Fitting a nanobody to a Rieske protein from Litorimonas

The chemical problem here is a mixed surface. This site on the Rieske (2Fe-2S) protein from Litorimonas is built largely from loops, with prolines, methionines and aromatic rings lying among charged side chains and backbone groups. A binder has to cover the nonpolar parts without leaving polar groups buried and unpaired. All structures and binding effects below are computed rather than measured, so any of them may be mistaken.

The target sequence: MGQSFIKAVAFDDLVDRKSACMKLNDWPVLLIYSNEKVFALMNMCSHQNSELEGGRIRRGTIMCPLHGARFKLENGENIGGQYPPVKTFNSRIEDGWVEVEIPDEAYVAEIASASGF

The starting nanobody: DVQLQESGGGLVQAGGSLRLSCAASGSIDSMDWLGWWRQAPGKEREFVARILNGVDILLADSVKGRFTISIDSAENTLALQMNRLKPEDTAVYYCFALGIYYYWGQGTQVTVSS

The two are predicted to dock like this:
Amino acid sequence: MGQSFIKAVAFDDLVDRKSACMKLNDWPVLLIYSNEKVFALMNMCSHQNSELEGGRIRRGTIMCPLHGARFKLENGENIGGQYPPVKTFNSRIEDGWVEVEIPDEAYVAEIASASGF
Amino acid sequence: DVQLQESGGGLVQAGGSLRLSCAASGSIDSMDWLGWWRQAPGKEREFVARILNGVDILLADSVKGRFTISIDSAENTLALQMNRLKPEDTAVYYCFALGIYYYWGQGTQVTVSS
């Protein structure tokens, strides 16, 4: 399955807002600007598939707003290891825009349940 | 489209050993996160062991020193060697992979009798 970089948000806008969420080829993406870095995560907590948007950012982690599970921004791993990792995406800054590397095939929700069976 | 299939479960006496295997229909080397989870009846699923980026191993405290996780690239399998088994290790063991999507196996039963 191939992947391509897709224009997501102006970098200056992301810096001002600290976060942005969008769909890119139907993939639910959450972008976070923290510690002078851009992180791109799937906007879906691996516990019950709720949105991560609005979660508190602290010490390089995001806390799921629904149940408080914390995930590392760098690699999506759950603090404490209770839940599966959240998928992350590669990102880059190109010509003033944040671009995100997204699978060429559109997201299909039935396949993507990280919470398991 | 990647499918995971566990094997090697069964009944074993306490103190014994089992080796679980997880066969993948797609390249296991393309997965960022590979691991094992387990679920005992009436309990939440819990983490057992994982390999991050093919090299970074983490084991749950309850299995450190007893379990070993490894990848066999030639066989395209993820393995869990389980030694000095205890009754509390009784559970269904699930293979998990994160690549483009999240992938789970169907599980294999491990039963440890006293």

Numbering runs sequentially along each chain, with no antibody scheme. At the start, the binder's CDR1 and CDR2 meet target E77, framework residues W37 and W104 rest on target P84, and CDR3 stretches from target P85 and K87 across to W27. Each variant is built on the best design so far, the incumbent, and compared with it.

1. I100→V and Y102→Q, both in CDR3, together rank lower than the starting design. The shorter valine keeps target M1 and W27 but no longer reaches P103. Y102 hydrogen-bonds to the target's K87 backbone and lies against S113 and A114, whereas glutamine only grazes S46, P84 and P85. Binder R45 picks up target G116, but both substituted positions give up contact, and the cost cannot be assigned to either alone.

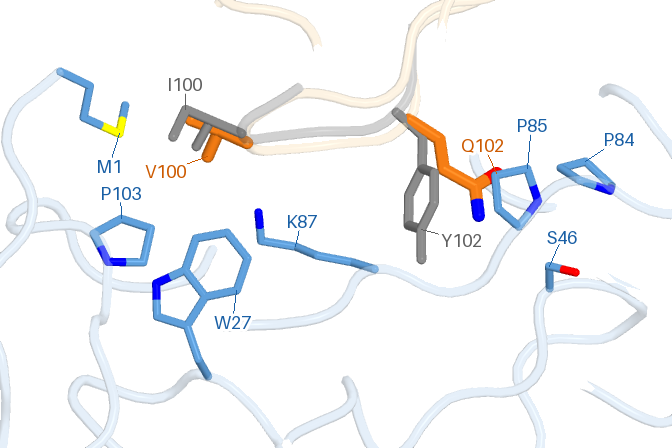
I100→V and Y102→Q near target W27, P85, K87 and P103, with old side chains in gray, new ones in orange and target residues in blue. The close-ups each come from a single predicted structure, whose polar contacts are dashed; some don't hold up in repeat predictions, and the text doesn't count them.

2. Y101→H with Y102→W, again in CDR3, scores below the incumbent. Y101 spreads over a hydrophobic patch of target W27, Y107, I111 and A112, of which the smaller, more polar histidine retains only I111. Tryptophan trades the tyrosine's contacts at 102 for target M44, S46, A112 and S115. This pair alone cannot separate the two effects.

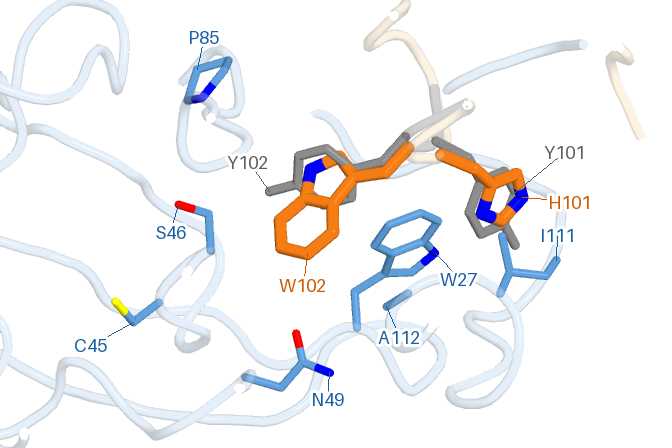
Y101→H and Y102→W beside target W27, S46, P85, I111 and A112.

3. With Y101→V alone, the design ranks far lower. No reliable bound arrangement emerges, so there are no new contacts to read. Valine is hydrophobic but short, and it probably cannot span the patch from target W27 to I111 as the tyrosine does.

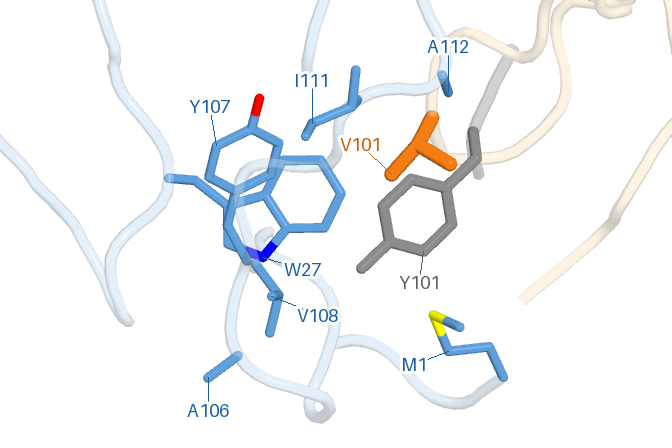
Y101→V with target W27, Y107, V108, I111 and A112.

4. W33→E in CDR1 scores far below the incumbent. The tryptophan rests on target P85 and hydrogen-bonds to E77, while the glutamate variant cannot be placed with confidence. A likely explanation is that it removes the ring covering the proline and brings a negative charge up to another carboxylate.

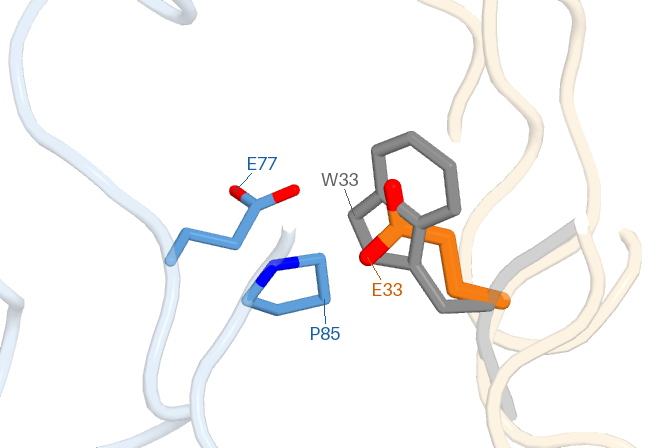
W33→E, laid onto the earlier design's pose, next to target E77 and P85.

5. The CDR3 substitution Y102→L ranks lower. Leucine cannot replace the tyrosine's hydrogen bond to the target's K87 backbone, loses S113 and A114, and merely brushes S46 and P85. Hydrophobicity by itself seems insufficient here.

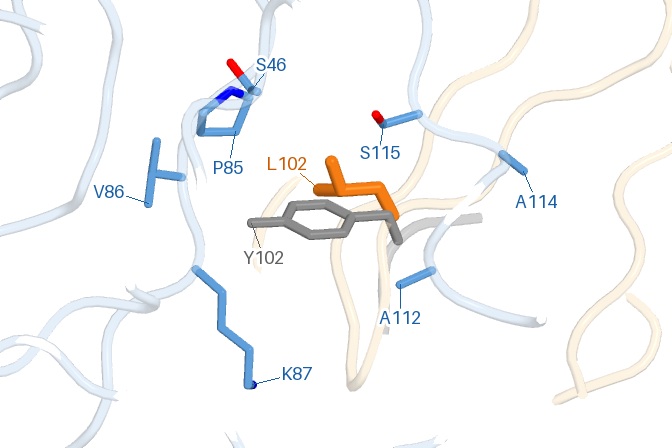
Y102→L among target S46, P85, K87 and A114.

6. Y102→W on its own ranks higher and becomes the incumbent. In place of the tyrosine's contacts, tryptophan lies against target M42 and M44 and hydrogen-bonds to the P85 backbone. Methionines mould well around an indole, whose NH can also satisfy a carbonyl, which plausibly explains the gain. Since variant 2 differs from this one only by Y101→H, the histidine accounts for its lower rank.

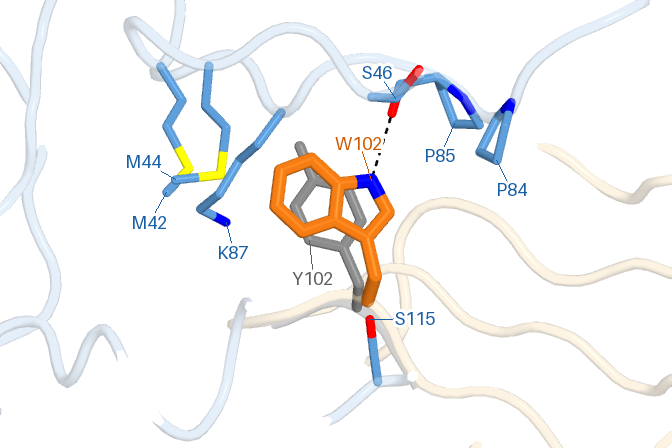
Y102→W with target M42, M44, P85 and K87.

7. D29→N in CDR1 scores about level with the incumbent and is not kept. Neither side chain holds a lasting contact with the target, so removing this charge has little to act on.

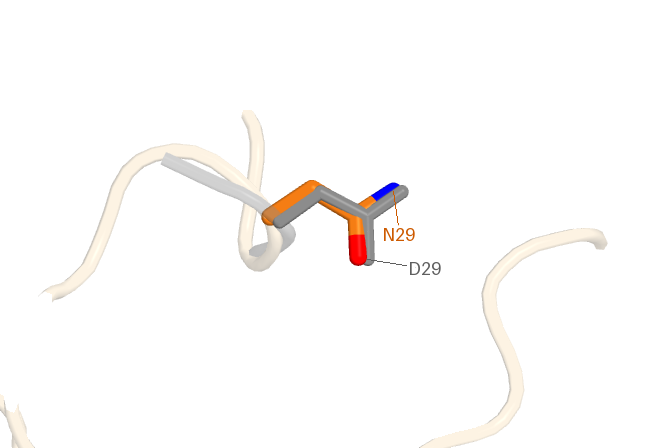
D29→N, with no target residue close enough to be drawn.

8. Combining R50→I in CDR2 with Y101→Q in CDR3 puts the design far lower in rank, and its placement on the target is uncertain. Isoleucine cannot form R50's salt bridge to target E77. Glutamine removes the ring that covers the target's W27 patch, along with the hydroxyl of a tyrosine that now also hydrogen-bonds to the V108 backbone. The earlier results at 101 make glutamine a suspect, but neither substitution is isolated.

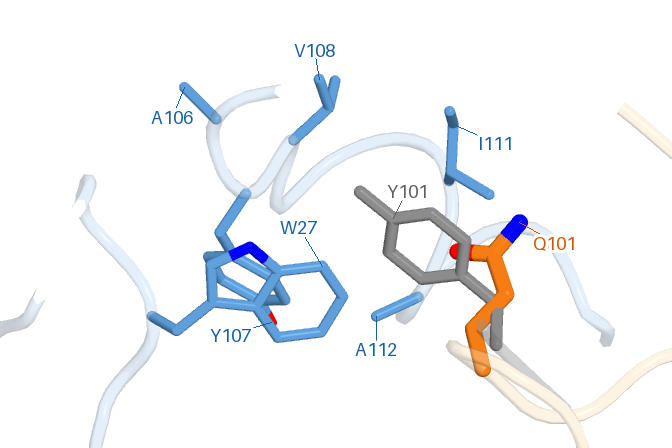
Y101→Q, laid onto the earlier design's pose, near target W27, Y107, V108 and I111.

9. Y101→V, this time alongside W102, scores far below the incumbent. Valine touches target W27 and I111 but loses Y107, A112 and the hydrogen bond to V108. Its neighbours also shift, with binder I100 leaving target P103 and W102 leaving M42. New contacts from binder W37 to F117 and W102 to S115 do not compensate. The tyrosine may both fill its own patch and position the rest of CDR3.

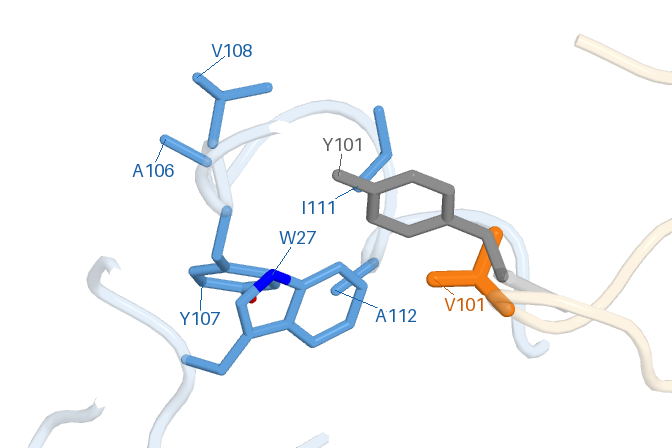
Y101→V facing target W27, Y107, V108, I111 and A112.

10. R50→Y in CDR2 plus I100→V in CDR3 scores above the incumbent, and both are carried forward. Position 50 exchanges its salt bridge to target E77 for a ring against P85. Valine keeps target W27, loses M1 and P103, and gains a hydrogen bond from its backbone to K87. Binder W33 and L52 now touch target N75, although W33 loses its hydrogen bond to E77. Neither substitution can claim the credit alone, but the salt bridge is dispensable in this setting, perhaps because an exposed ion pair gains little over being solvated.

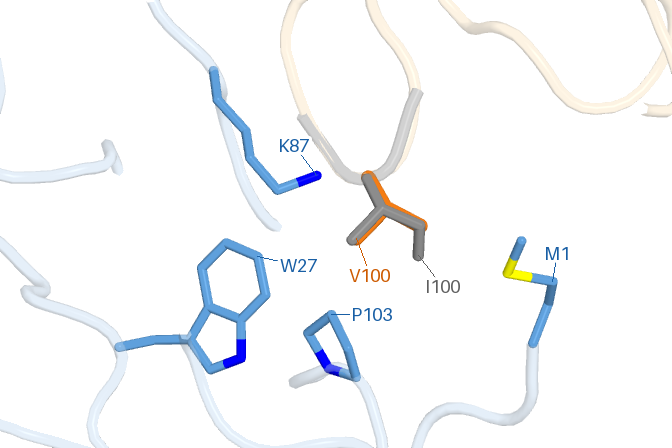
I100→V with target M1, W27, K87 and P103.

11. W33→L in CDR1 and F96→E in CDR3 together rank far lower, with no dependable model of the complex. In the incumbent, W33 covers target N75, E77 and P85, and F96 covers P84 and P85. Aromatic faces pair well with proline rings, so losing both while adding a charge there is a reasonable explanation, though the shares are unknown.

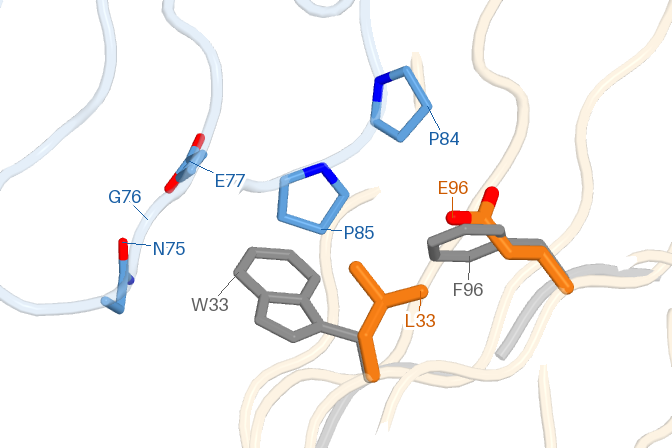
W33→L and F96→E, laid onto the earlier design's pose, around target N75, E77, P84 and P85.

12. After L98→V in CDR3, the design scores far below the incumbent. Leucine reaches both target P85 and K87, whereas valine reaches only P85. The binder's framework gains contacts, Y94 with target F117 and W104 with G116. Shorter reach and branching next to the backbone may matter, but the contacts do not fully explain a drop this large.

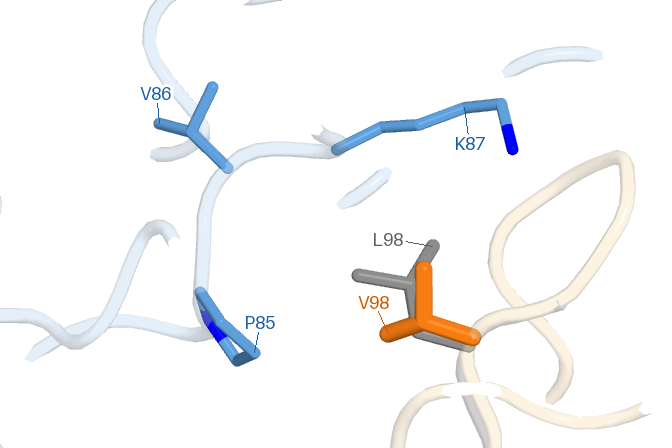
L98→V beside target P85, V86 and K87.

13. W33→R in CDR1 ranks far lower. Arginine could in principle pair with target E77, yet the variant yields no trustworthy pose. With both charges faring badly here, the broad, flat indole over target N75, E77 and P85 appears to matter more than charge matching.

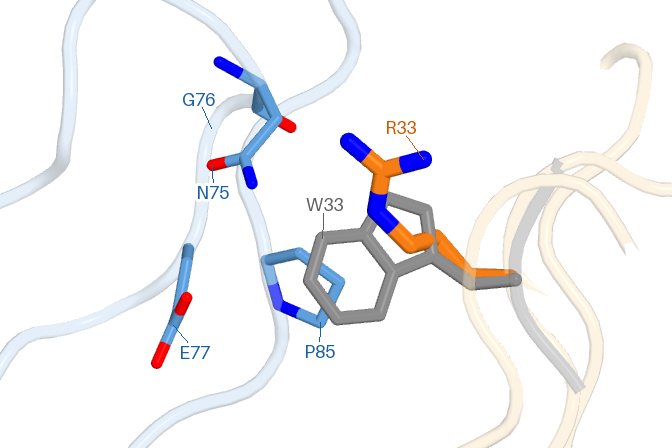
W33→R, laid onto the earlier design's pose, near target N75, E77 and P85.

14. The CDR3 variant W102→D scores far below the incumbent, and how it would sit on the target is unresolved. The tryptophan contacts target M42, M44, V86 and K87 and hydrogen-bonds to the P85 backbone. Aspartate is presumably too small and too costly to desolvate there, and it cannot donate to a carbonyl.

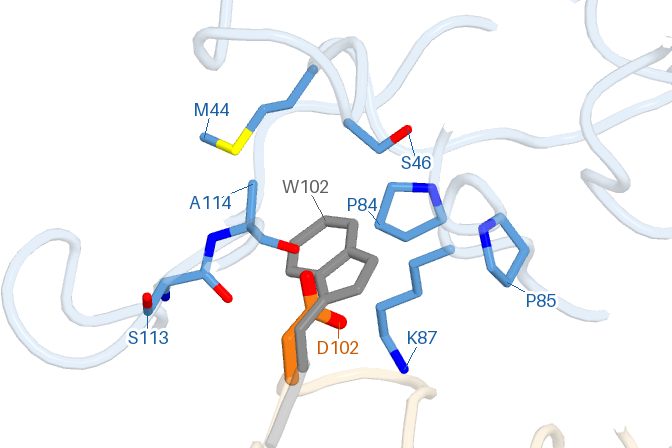
W102→D, laid onto the earlier design's pose, with target M44, S46, P85 and K87.

15. V100→W in CDR3 ranks higher and takes over as the incumbent. Valine offers only contact with target W27 and a backbone hydrogen bond to K87. Tryptophan gives up that bond but lies against M1, Q3, W27, K87, F89 and P103, suggesting that it fills space the valine leaves empty. Binder D32 also forms a salt bridge with target K87, L98 reaches V86, and W102 exchanges M42 and K87 for C45.

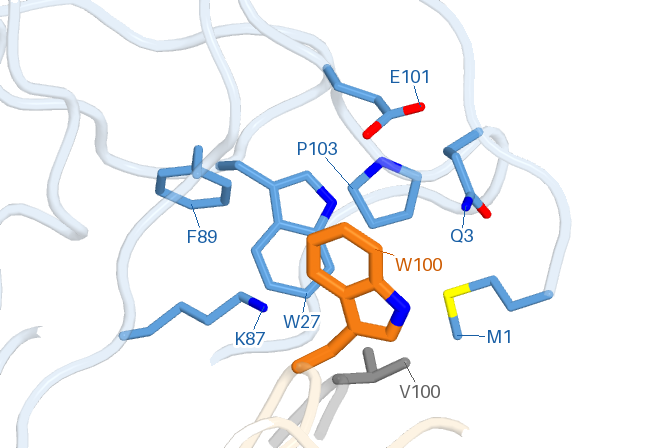
V100→W among target M1, Q3, W27, K87, F89 and P103.

16. L58→E in CDR2 with W100→V in CDR3 scores far below the incumbent. Leucine only skims target E77, and glutamate makes no persistent contact. Valine keeps target M1 and W27 and regains the backbone bond to K87, but loses Q3, F89 and P103. The binder's D32 salt bridge, W33 hydrogen bond to the N75 backbone and W37 contact with F117 also disappear, despite gains at binder R45, Y94 and W102. Undoing the previous substitution probably explains part of the fall, and a new negative charge near target E77 may add to it.

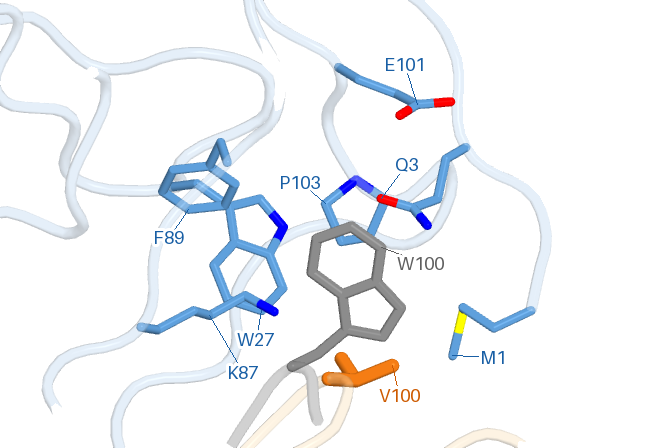
W100→V with target M1, Q3, W27, K87, F89 and P103.

The best design overall is variant 15, which carries R50→Y, I100→W and Y102→W. It ranks far higher than the start and has a confidently predicted interface.

Its sequence: DVQLQESGGGLVQAGGSLRLSCAASGSIDSMDWLGWWRQAPGKEREFVAYILNGVDILLADSVKGRFTISIDSAENTLALQMNRLKPEDTAVYYCFALGWYWYWGQGTQVTVSS

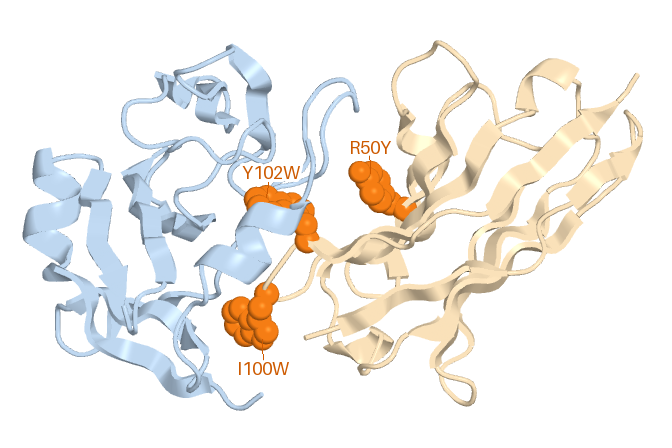
The final complex, with the target in pale blue, the binder in pale orange and side chains that differ from the start as orange spheres.

For this target, the predictions favor large aromatics at the centre of CDR3. That means tryptophan at binder position 100 against target W27, F89 and P103, tyrosine at 101 on the W27, Y107 and I111 patch, and tryptophan at 102 against M44 with a hydrogen bond to the P85 backbone. They also favor keeping W33 and L98 on target P85. Binder Y50, F96, W37 and W104 complete the cover over the target's prolines, and D32 pairs with K87, though none of these is tested alone. Avoid shortening 98 or 101, putting either charge at 33, or replacing the ring at 102 with leucine or aspartate. Position 29 tolerates losing its charge, and a salt bridge to target E77 appears optional.